# Antibody recognition of a Streptomyces ubiquitin-like domain

The target was a ubiquitin-like domain-containing protein from Streptomyces, possibly represented by a single domain. Its site combined charged loops, an exposed tyrosine and a largely hydrophobic helical patch.

Target sequence: MSGEGDGTIQISVRSEDGHEVHFRVRSTTQMQKVMRAYCERVGSSLDAVRFLFDGERVRGYQTVGVLALVSGDTIDAMVEQVGA

Starting antibody Fv: VH: EVQLQQSGTVLARPGASVKMSCEASGYTFTRAQIHWVKQRPGQGLEWIGAIVPVYRFISYIQKFKGKAKLTAVTSTTSVYMELSSLTNEDSAVYYCTLGRRGYYLAYWGQGTLVTVSA VL: EIVLTQSPVTLSVTPGDSVSLSCRASRDVYEDVHWFQQTSHESPRLLIKYASTLLSGIPSRFSGSGSGTDFTLSINSVETEDFGMYFCQQNMNFLPTFGGGTKLEIK

The two are predicted to dock like this:
């Protein structure tokens, strides 16, 4: 059916220093995929980074659709160096 | 501050359709995710579906596909649910609830009572 | 479909008692369990998000714990306003489900 593949959006993950990594995703994409890819790109372990959207922690099991993300949305990546 | 105001009680005959409304105030509608939940008397809560008006995203649980239809008017902060081919099993209170970006259902409307009787 | 099983179905207590309500998921839901209170003829109210995070304005006598498949809502020193229904809810994979509820009633 026409329209499949047209359901992708572009989001970004932004580090504390303002560097952004862009991802093309669809509503069914699990955030773990984005989070792992970001960490791989910047050389961090997944456990060392927390991801925030609109002030709430993003969890790997959540999908793009559950979070209601749209093109141009930015997820903040922050270093989690303390255990809180 | 955030309020969800639902339309009033509906009395309907079997086979009819009903359309109820949910109006959000005190919240920026652009990222709202409005969920609908059914509760029959003495029973638990049953999720029906959700709509994200700005993104034109709509999801239903399988049981309610074809029974419920969600629509939104983005310029007015209102969401609607239409239930078709009503039966006694549709008699319930229907809640709208505002999901903060789909994570958790933080704000609830007061409910719309639908009574289906011959 | 992820089934949430709440127990007990009914708890009868005297104000001042402390209680724990159980919610068990049919598969791993991580910490994606949220607790709601519903008092007579009112809308559900969110008490706890993500298993253990108390919502602003909710009394500190409420707390939550658990992860994976087993979750607990605790009320330390029940007050008369606490009687009613309690539901757990999960939101994995765009398919939210609710538990069947626990009724907290006065003895």
């Amino acid at each position: 059916m026409s329209g499949e593949g047209d359901g992708t959006i572009q989001i970004s993950v932004r580090s504390e220093d303002g560097h952004e990594v862009h991802f093309r995703v669809r509503s069914t994409t699990q955030m773990q995929k984005v989070m792992r890819a970001y960490c791989e790109r910047v050389g961090s372990s997944l456990d060392a980074v927390r991801f925030l959207f609109d002030g709430e922690r993003v969890r790997g099991y959540q999908t793009v659709g559950v979070l209601a993300l749209v093109s141009g949305d930015t997820i903040d990546a922050m270093v989690e160096q303390v255990g809180a | 501050e955030v309020q969800l105001q639902q339309s009033g009680t509906v009395l309907a005959r079997p086979g009819a359709s009903v359309k109820m409304s949910c109006e959000a105030s005190g919240y920026t509608f652009t990222r709202a995710q409005i969920h609908w939940v059914k509760q029959r008397p003495g029973q638990g809560l049953e999720w029906i579906g959700a709509i994200v008006p700005v993104y034109r995203f709509i999801s239903y649980i399988q049981k309610f596909k074809g029974k419920a239809k969600l629509t939104a008017v983005t310029s007015t902060t209102s969401v609607y649910m239409e239930l078709s081919s009503l039966t006694n099993e549709d008699s319930a209170v229907y809640y709208c609830t505002l999901g903060r970006r789909g994570y958790y259902l933080a704000y609830w409307g007061q409910g719309t009572l639908v009574t289906v009787s011959a | 479909e992820i089934v949430l099983t709440q127990s007990p179905v009914t708890l009868s207590v005297t104000p001042g008692d402390s209680v724990s309500l159980s919610c068990r998921a049919s598969r791993d839901v991580y910490e994606d369990v949220h607790w709601f209170q519903q008092t007579s003829h009112e809308s559900p109210r969110l008490l706890i998000k993500y298993a253990s995070t108390l919502l602003s304005g909710i009394p500190s006598r409420f707390s939550g714990s658990g992860s994976g498949t087993d979750f607990t809502l605790s009320i330390n020193s029940v007050e008369t306003e606490d009687f009613g229904m309690y539901f757990c809810q999960q939101n994995m994979n765009f398919l939210p489900t609710f538990g069947g509820g626990t009724k907290l009633e006065i003895k």

Numbering is sequential along each chain. All structures and outcomes below were predicted computationally, and none was tested by experiment.

Initially, heavy-chain CDR-H3 met the target's acidic Asp54 and Glu56, while the light chain gathered around target Arg59 and Tyr61. Each variant was compared with its parent sequence, the best design available at that point.

## The heavy-chain loops and the light-chain contacts near target Arg59

The first variant combined heavy-chain Tyr55Val and Gly102Arg with light-chain Tyr30Ser. On the target, the tyrosines had rested against Val70 and Tyr61 respectively, and the glycine had grazed Val66. The change was predicted to reduce affinity greatly. No reliable binding arrangement emerged, so the loss could not be traced to particular contacts.

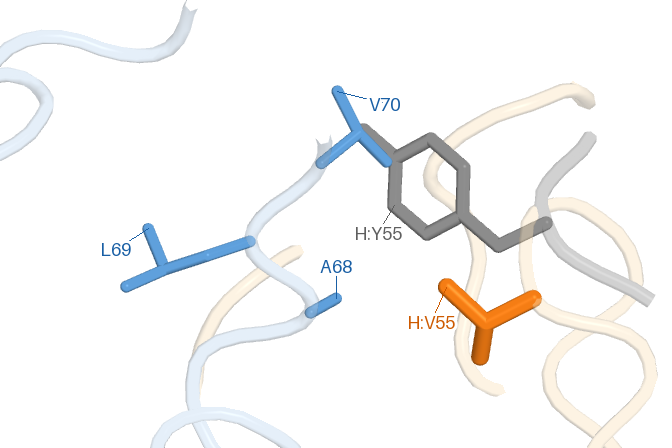
Heavy-chain Tyr55Val near target Ala68, Leu69 and Val70, with the old side chain gray, the new one orange and target residues blue. Throughout, dashed lines are the polar contacts of just the one model drawn; the text counts only contacts that most of the models share.

Light-chain Glu31Asp and Thr53Glu replaced a glutamate that paired with target Arg59 and lay against Tyr61, and a threonine without a stable partner. The predicted effect on binding was an improvement, and both replacements were carried forward. Asp31 formed salt bridges with target Arg57 and Arg59 and a hydrogen bond with Tyr61. Glu53 also paired with target Arg59, although it approached the like-charged Glu56. Better charge matching with the arginines probably outweighed that repulsion.

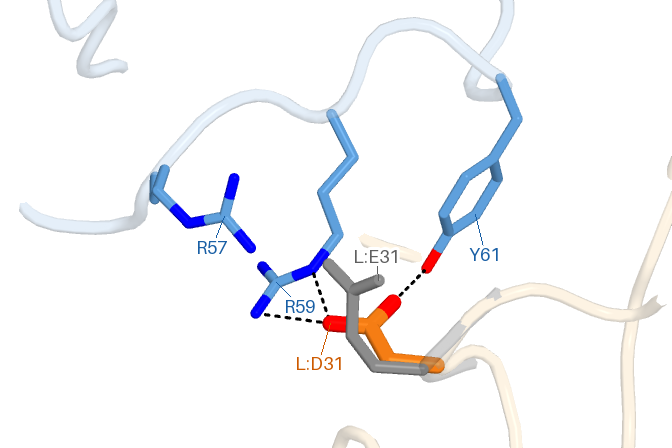
Light-chain Glu31Asp with target Arg57, Arg59 and Tyr61.

## CDR-H3 and the surroundings of target Tyr61

Heavy-chain Gly102Asn was combined with light-chain Tyr30Ile and Met92Leu. The glycine had skimmed target Gln62, Val66 and Leu67, while both light-chain residues had contacted target Tyr61. The prediction for binding was unfavorable. Asn102 lay against target Glu56, and the Tyr61 contacts persisted, leaving no obvious cause.

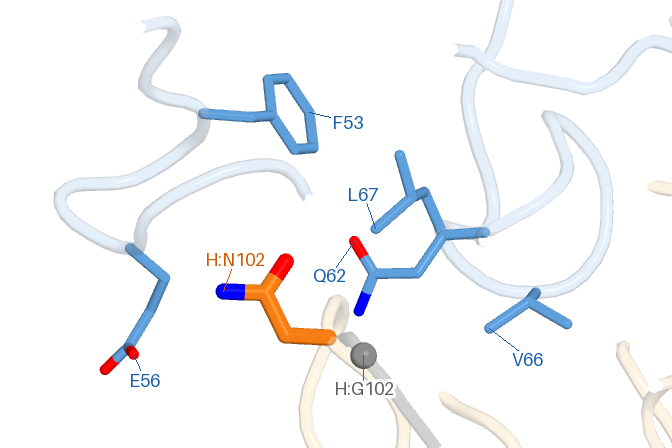
Heavy-chain Gly102Asn with target Phe53, Glu56, Gln62, Val66 and Leu67.

Light-chain Tyr30Ile, beside target Tyr61, was next paired with heavy-chain Phe57Leu, at a position lacking consistent contact. This variant was expected to bind on par with the parent sequence, which was retained. Ile30 still met target Tyr61, suggesting that an aliphatic side chain could stand in for the ring.

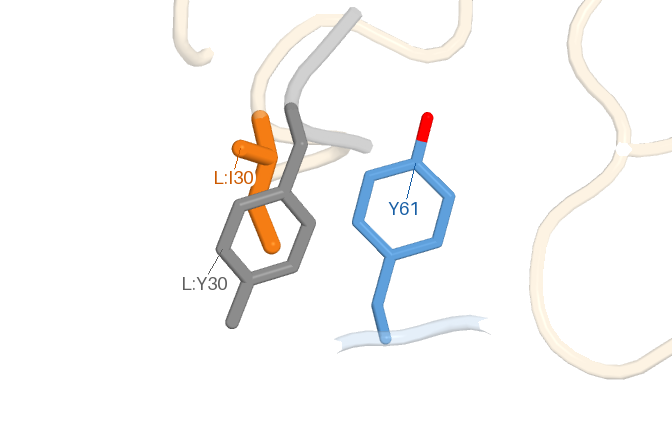
Light-chain Tyr30Ile beside target Tyr61.

Another variant carried only heavy-chain Gly102Asn and light-chain Tyr30Ile, changing the residues beside the target's helical patch and Tyr61. It was predicted to bind less strongly. Asn102 merely brushed target Val66 and Leu67, and Ile30 kept its contact. Because Tyr30Ile had appeared tolerated, the asparagine was the likelier cause.

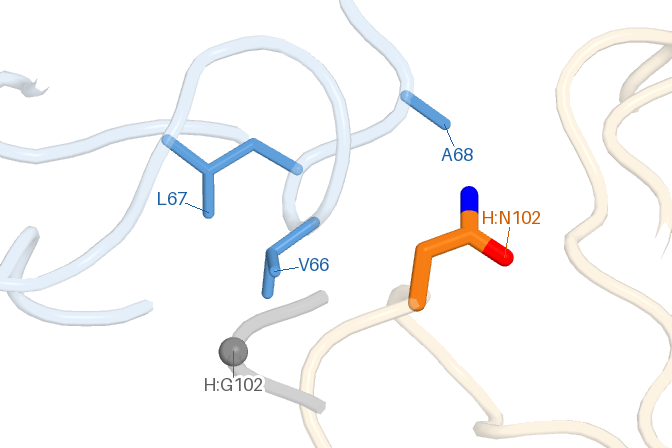
Heavy-chain Gly102Asn near target Val66, Leu67 and Ala68, with the old binder superimposed on the new pose.

## The heavy chain along the helical patch

Heavy-chain Arg56Asn and Tyr103Gly replaced an arginine with no lasting contact and a tyrosine that, in this parent sequence, rested on target Val66. The change was modelled as affinity-enhancing and was kept. Neither new residue steadily engaged the target, but heavy-chain Arg101 gained hydrogen bonds to the backbone of target Leu67 and Ala68, and light-chain Glu53 no longer sat close to target Glu56. Removing the ring may have let CDR-H3 settle differently, although neither replacement was tested alone.

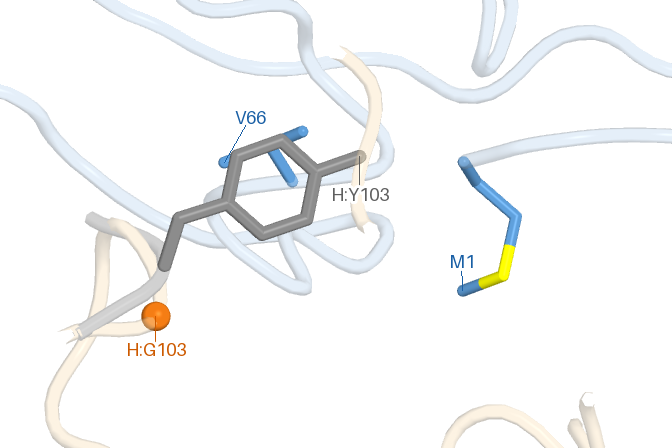
Heavy-chain Tyr103Gly with target Met1 and Val66.

Heavy-chain Pro53Ile and Phe57Leu, both at positions without stable contacts, accompanied light-chain Asp32Asn, where the aspartate had touched target Tyr61. The computed effect on binding was a large improvement, and this variant became the parent sequence. Asn32 preserved its contact, while Ile53 and Leu57 acquired none. Target Ala68 now met heavy-chain Val54, and its backbone bonded to heavy-chain Arg31 instead of Arg101. A reshaped CDR-H2 or the removal of a charge beside target Tyr61 could have helped, but the contacts did not fully explain so large a gain.

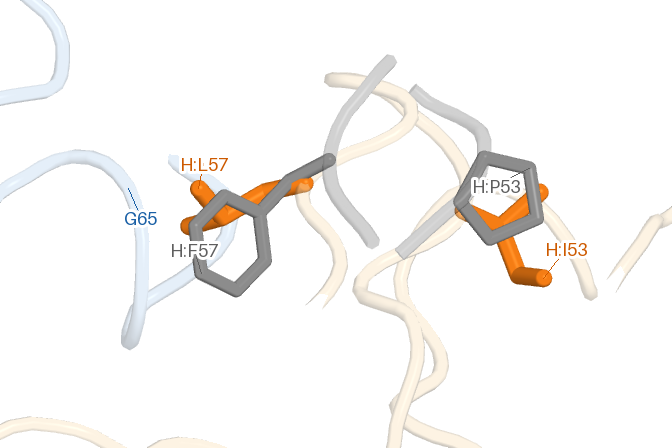
Heavy-chain Phe57Leu and Pro53Ile with target Gly65, with the old binder overlaid on the new pose.

## The acidic loop and its neighbors

Heavy-chain Arg101Ala was paired with light-chain Met92Leu, beside target Tyr61. The arginine had lain across target Phe53 and Asp54, forming a salt bridge with Asp54 and a hydrogen bond with the Leu67 backbone. The computed verdict on binding was unfavorable. Ala101 touched target Phe53 and Leu67, Leu92 stayed against target Tyr61, and heavy-chain Arg100 switched from target Glu56 to Asp54. Losing the polar bonds of Arg101 plausibly contributed.

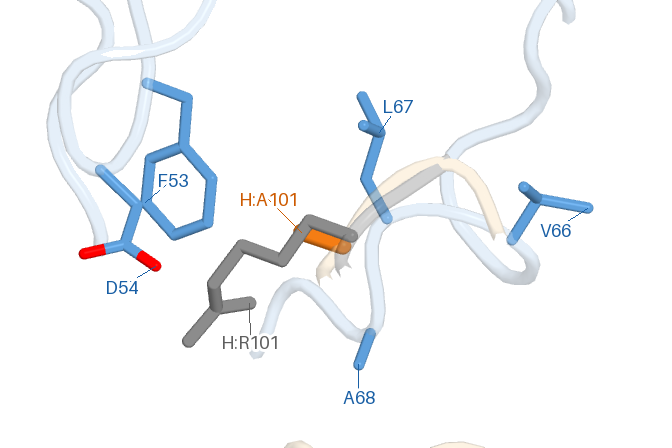
Heavy-chain Arg101Ala with target Phe53, Asp54, Val66, Leu67 and Ala68.

Heavy-chain Val54Met, Tyr55Leu and Gly102Arg came together. On the target, the valine had touched Ala68, the glycine had skimmed the helical patch, and the tyrosine had covered Ser27, Gly65, Ala68 and Leu69 while bonding to the Leu69 backbone. The variant was expected to be a far poorer binder. Met54 reached target Val70 and Arg102 paired with target Glu56, but Leu55 made only glancing contacts. The new salt bridge apparently could not offset the lost tyrosine interactions or the possible cost of replacing glycine.

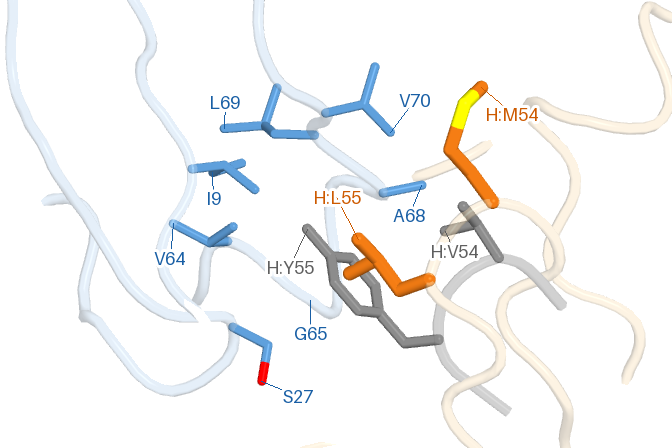
Heavy-chain Tyr55Leu and Val54Met near target Ser27, Gly65, Ala68, Leu69 and Val70.

Heavy-chain Gly102Asn and light-chain Tyr30Ile, bordering the target's helical patch and Tyr61 respectively, were then made in the updated parent sequence. Bearing them, the antibody was predicted to bind less strongly. Ile30 kept its contact, and Asn102 met target Glu56 and bonded through its own backbone to target Gln62. However, heavy-chain Arg100 and Arg101 lost their respective bonds to target Glu56 and Leu67, suggesting a disturbed loop.

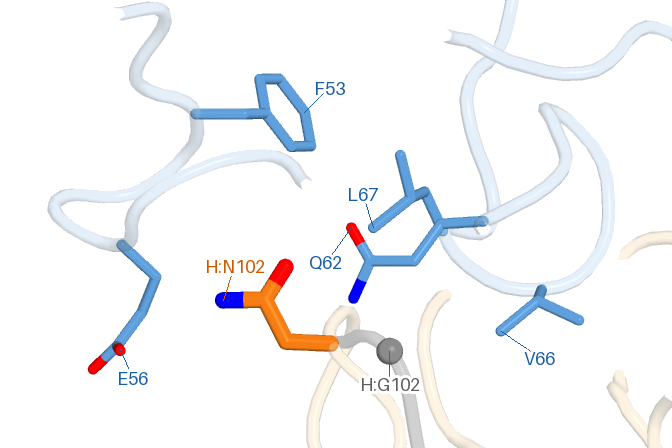
Heavy-chain Gly102Asn among target Phe53, Glu56, Gln62, Val66 and Leu67.

## Both chains around target Gln62 and Val66

Heavy-chain Gln33Leu and light-chain Asn32Trp replaced amides that had bonded to the target Val66 backbone and touched target Tyr61, respectively. The change was modelled as strongly affinity-reducing. Leu33, whose side chain cannot form hydrogen bonds, only grazed its former partner. Trp32 spread over target Arg59, Tyr61 and Gln62, while light-chain Asp31 and Tyr50 lost their hydrogen bonds, perhaps through crowding.

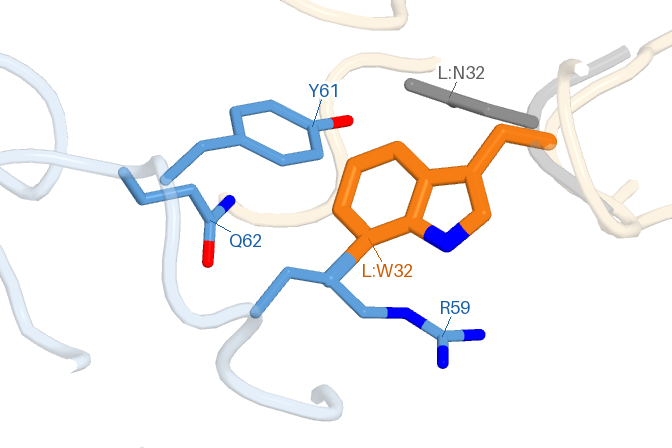
Light-chain Asn32Trp with target Arg59, Tyr61 and Gln62, with the old binder superimposed on the new pose.

Heavy-chain Gly102Asn, beside the helical patch, was paired with light-chain Met92Leu, against target Tyr61. The predicted effect on binding was a large reduction. Asn102 again met target Glu56 and Gln62, and the neighboring arginines rearranged their bonds. Leu92 retained its contact, yet the loss was steeper than with Tyr30Ile, hinting that flexible methionine fitted better than branched leucine.

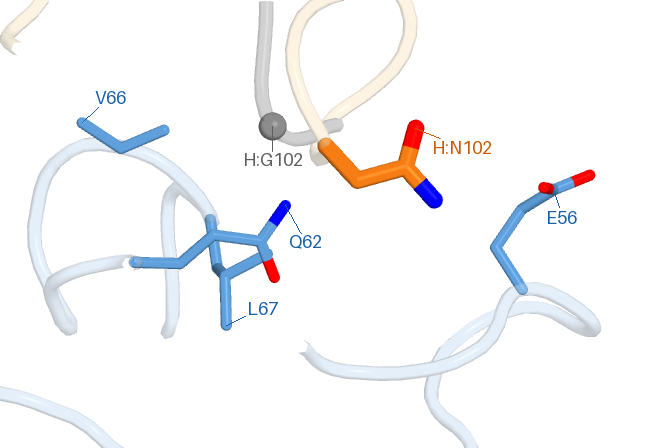
Heavy-chain Gly102Asn with target Glu56, Gln62, Val66 and Leu67.

Heavy-chain Gly102Ser, at the same lightly contacting position, accompanied light-chain Tyr50Asp and Phe94Val. The tyrosine had lain against target Arg59 and bonded to Gln62, and the phenylalanine had covered target Val66. The prediction for binding was strongly unfavorable. Ser102 bonded to target Glu56 and Gln62, and Asp50 paired with target Arg59. However, Val94 made no stable contact, and light-chain Lys49 lost its salt bridge to target Glu56. The added polar bonds seemingly did not compensate for these losses.

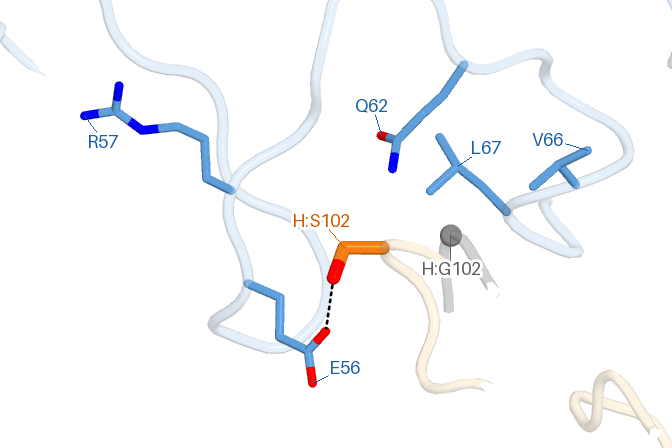
Heavy-chain Gly102Ser with target Glu56, Arg57, Gln62, Val66 and Leu67.

Heavy-chain Gln33Trp and Tyr55Trp, with light-chain Tyr50Asp, replaced the hydrogen-bond partners of target Val66, Leu69 and Gln62, respectively. This variant was expected to be a much poorer binder. Trp55 kept its backbone bond and extended to target Ile9. Trp33 rested on target Val66 and Asp50 paired with target Arg59, but neither preserved the original hydrogen bond, which may explain part of the decline.

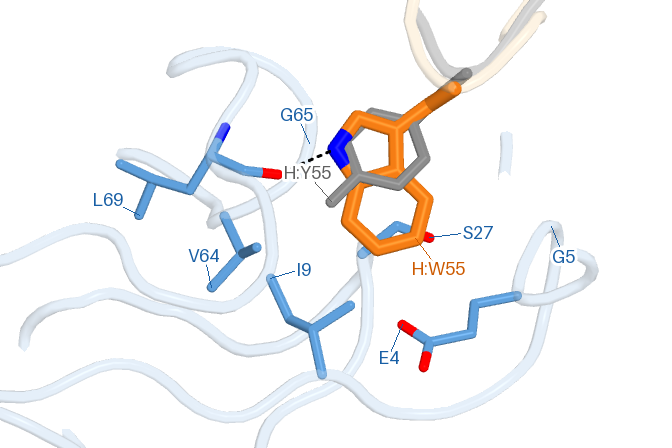
Heavy-chain Tyr55Trp near target Ile9, Ser27, Val64, Gly65 and Leu69.

Heavy-chain Arg101Lys was combined with light-chain Asn32Gly and Tyr50Leu. On the target, the arginine had engaged Phe53, Asp54 and Leu67, the asparagine Tyr61, and the tyrosine Arg59 and Gln62. The antibody was predicted to bind far less strongly. Its pose shifted, and the Gly32 backbone bonded to target Tyr61. Lys101 and Leu50 kept their packing but not their predecessors' polar bonds, suggesting that charge or hydrophobic bulk alone was insufficient at these positions.

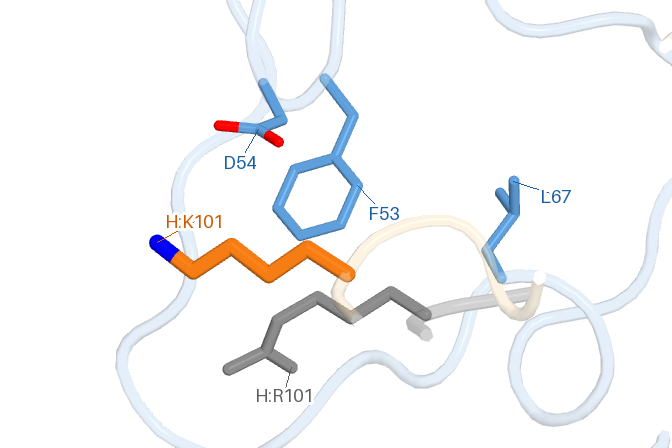
Heavy-chain Arg101Lys with target Phe53, Asp54 and Leu67, with the old binder overlaid on the new pose.

## The interface as a whole

The best design carried heavy-chain Pro53Ile, Arg56Asn, Phe57Leu and Tyr103Gly, with light-chain Glu31Asp, Asp32Asn and Thr53Glu. It was predicted to bind far better than the starting antibody, through a confidently modelled interface.

Final sequence: VH: EVQLQQSGTVLARPGASVKMSCEASGYTFTRAQIHWVKQRPGQGLEWIGAIVIVYNLISYIQKFKGKAKLTAVTSTTSVYMELSSLTNEDSAVYYCTLGRRGGYLAYWGQGTLVTVSA VL: EIVLTQSPVTLSVTPGDSVSLSCRASRDVYDNVHWFQQTSHESPRLLIKYASELLSGIPSRFSGSGSGTDFTLSINSVETEDFGMYFCQQNMNFLPTFGGGTKLEIK

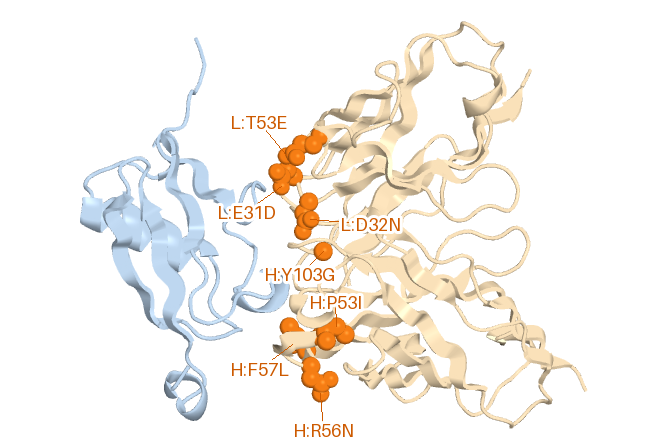
The final complex, with the target pale blue, the binder pale orange and side chains differing from the start shown as orange spheres.

The predictions favored matching each charged region of the target: light-chain Asp31 and Glu53 against target Arg59, heavy-chain Arg100 and light-chain Lys49 against target Glu56, and heavy-chain Arg101 and Arg31 against target Asp54 and Asp73, respectively. They also favored hydrogen bonds from heavy-chain Gln33, Arg101, Arg31 and Tyr55 to the target backbone between Val66 and Leu69. Aromatic side chains suited the surrounding surface, with heavy-chain Tyr104 on target Glu56, light-chain Tyr50 on target Arg59 and Gln62, and light-chain Phe94 on target Val66. Target Tyr61 was best accommodated by light-chain Asn32 and Met92, with tyrosine or apparently isoleucine at position 30.

Because replacements came in groups, individual preferences remained inferences. Within that limit, the predictions favored glycine at heavy-chain positions 102 and 103, and every variant that replaced Gly102 fared worse. They disfavored bulky tryptophan at light-chain position 32, and any trade of the hydrogen-bonding side chains of heavy-chain Gln33, Tyr55 and Arg101 or light-chain Tyr50 for mere packing or charge.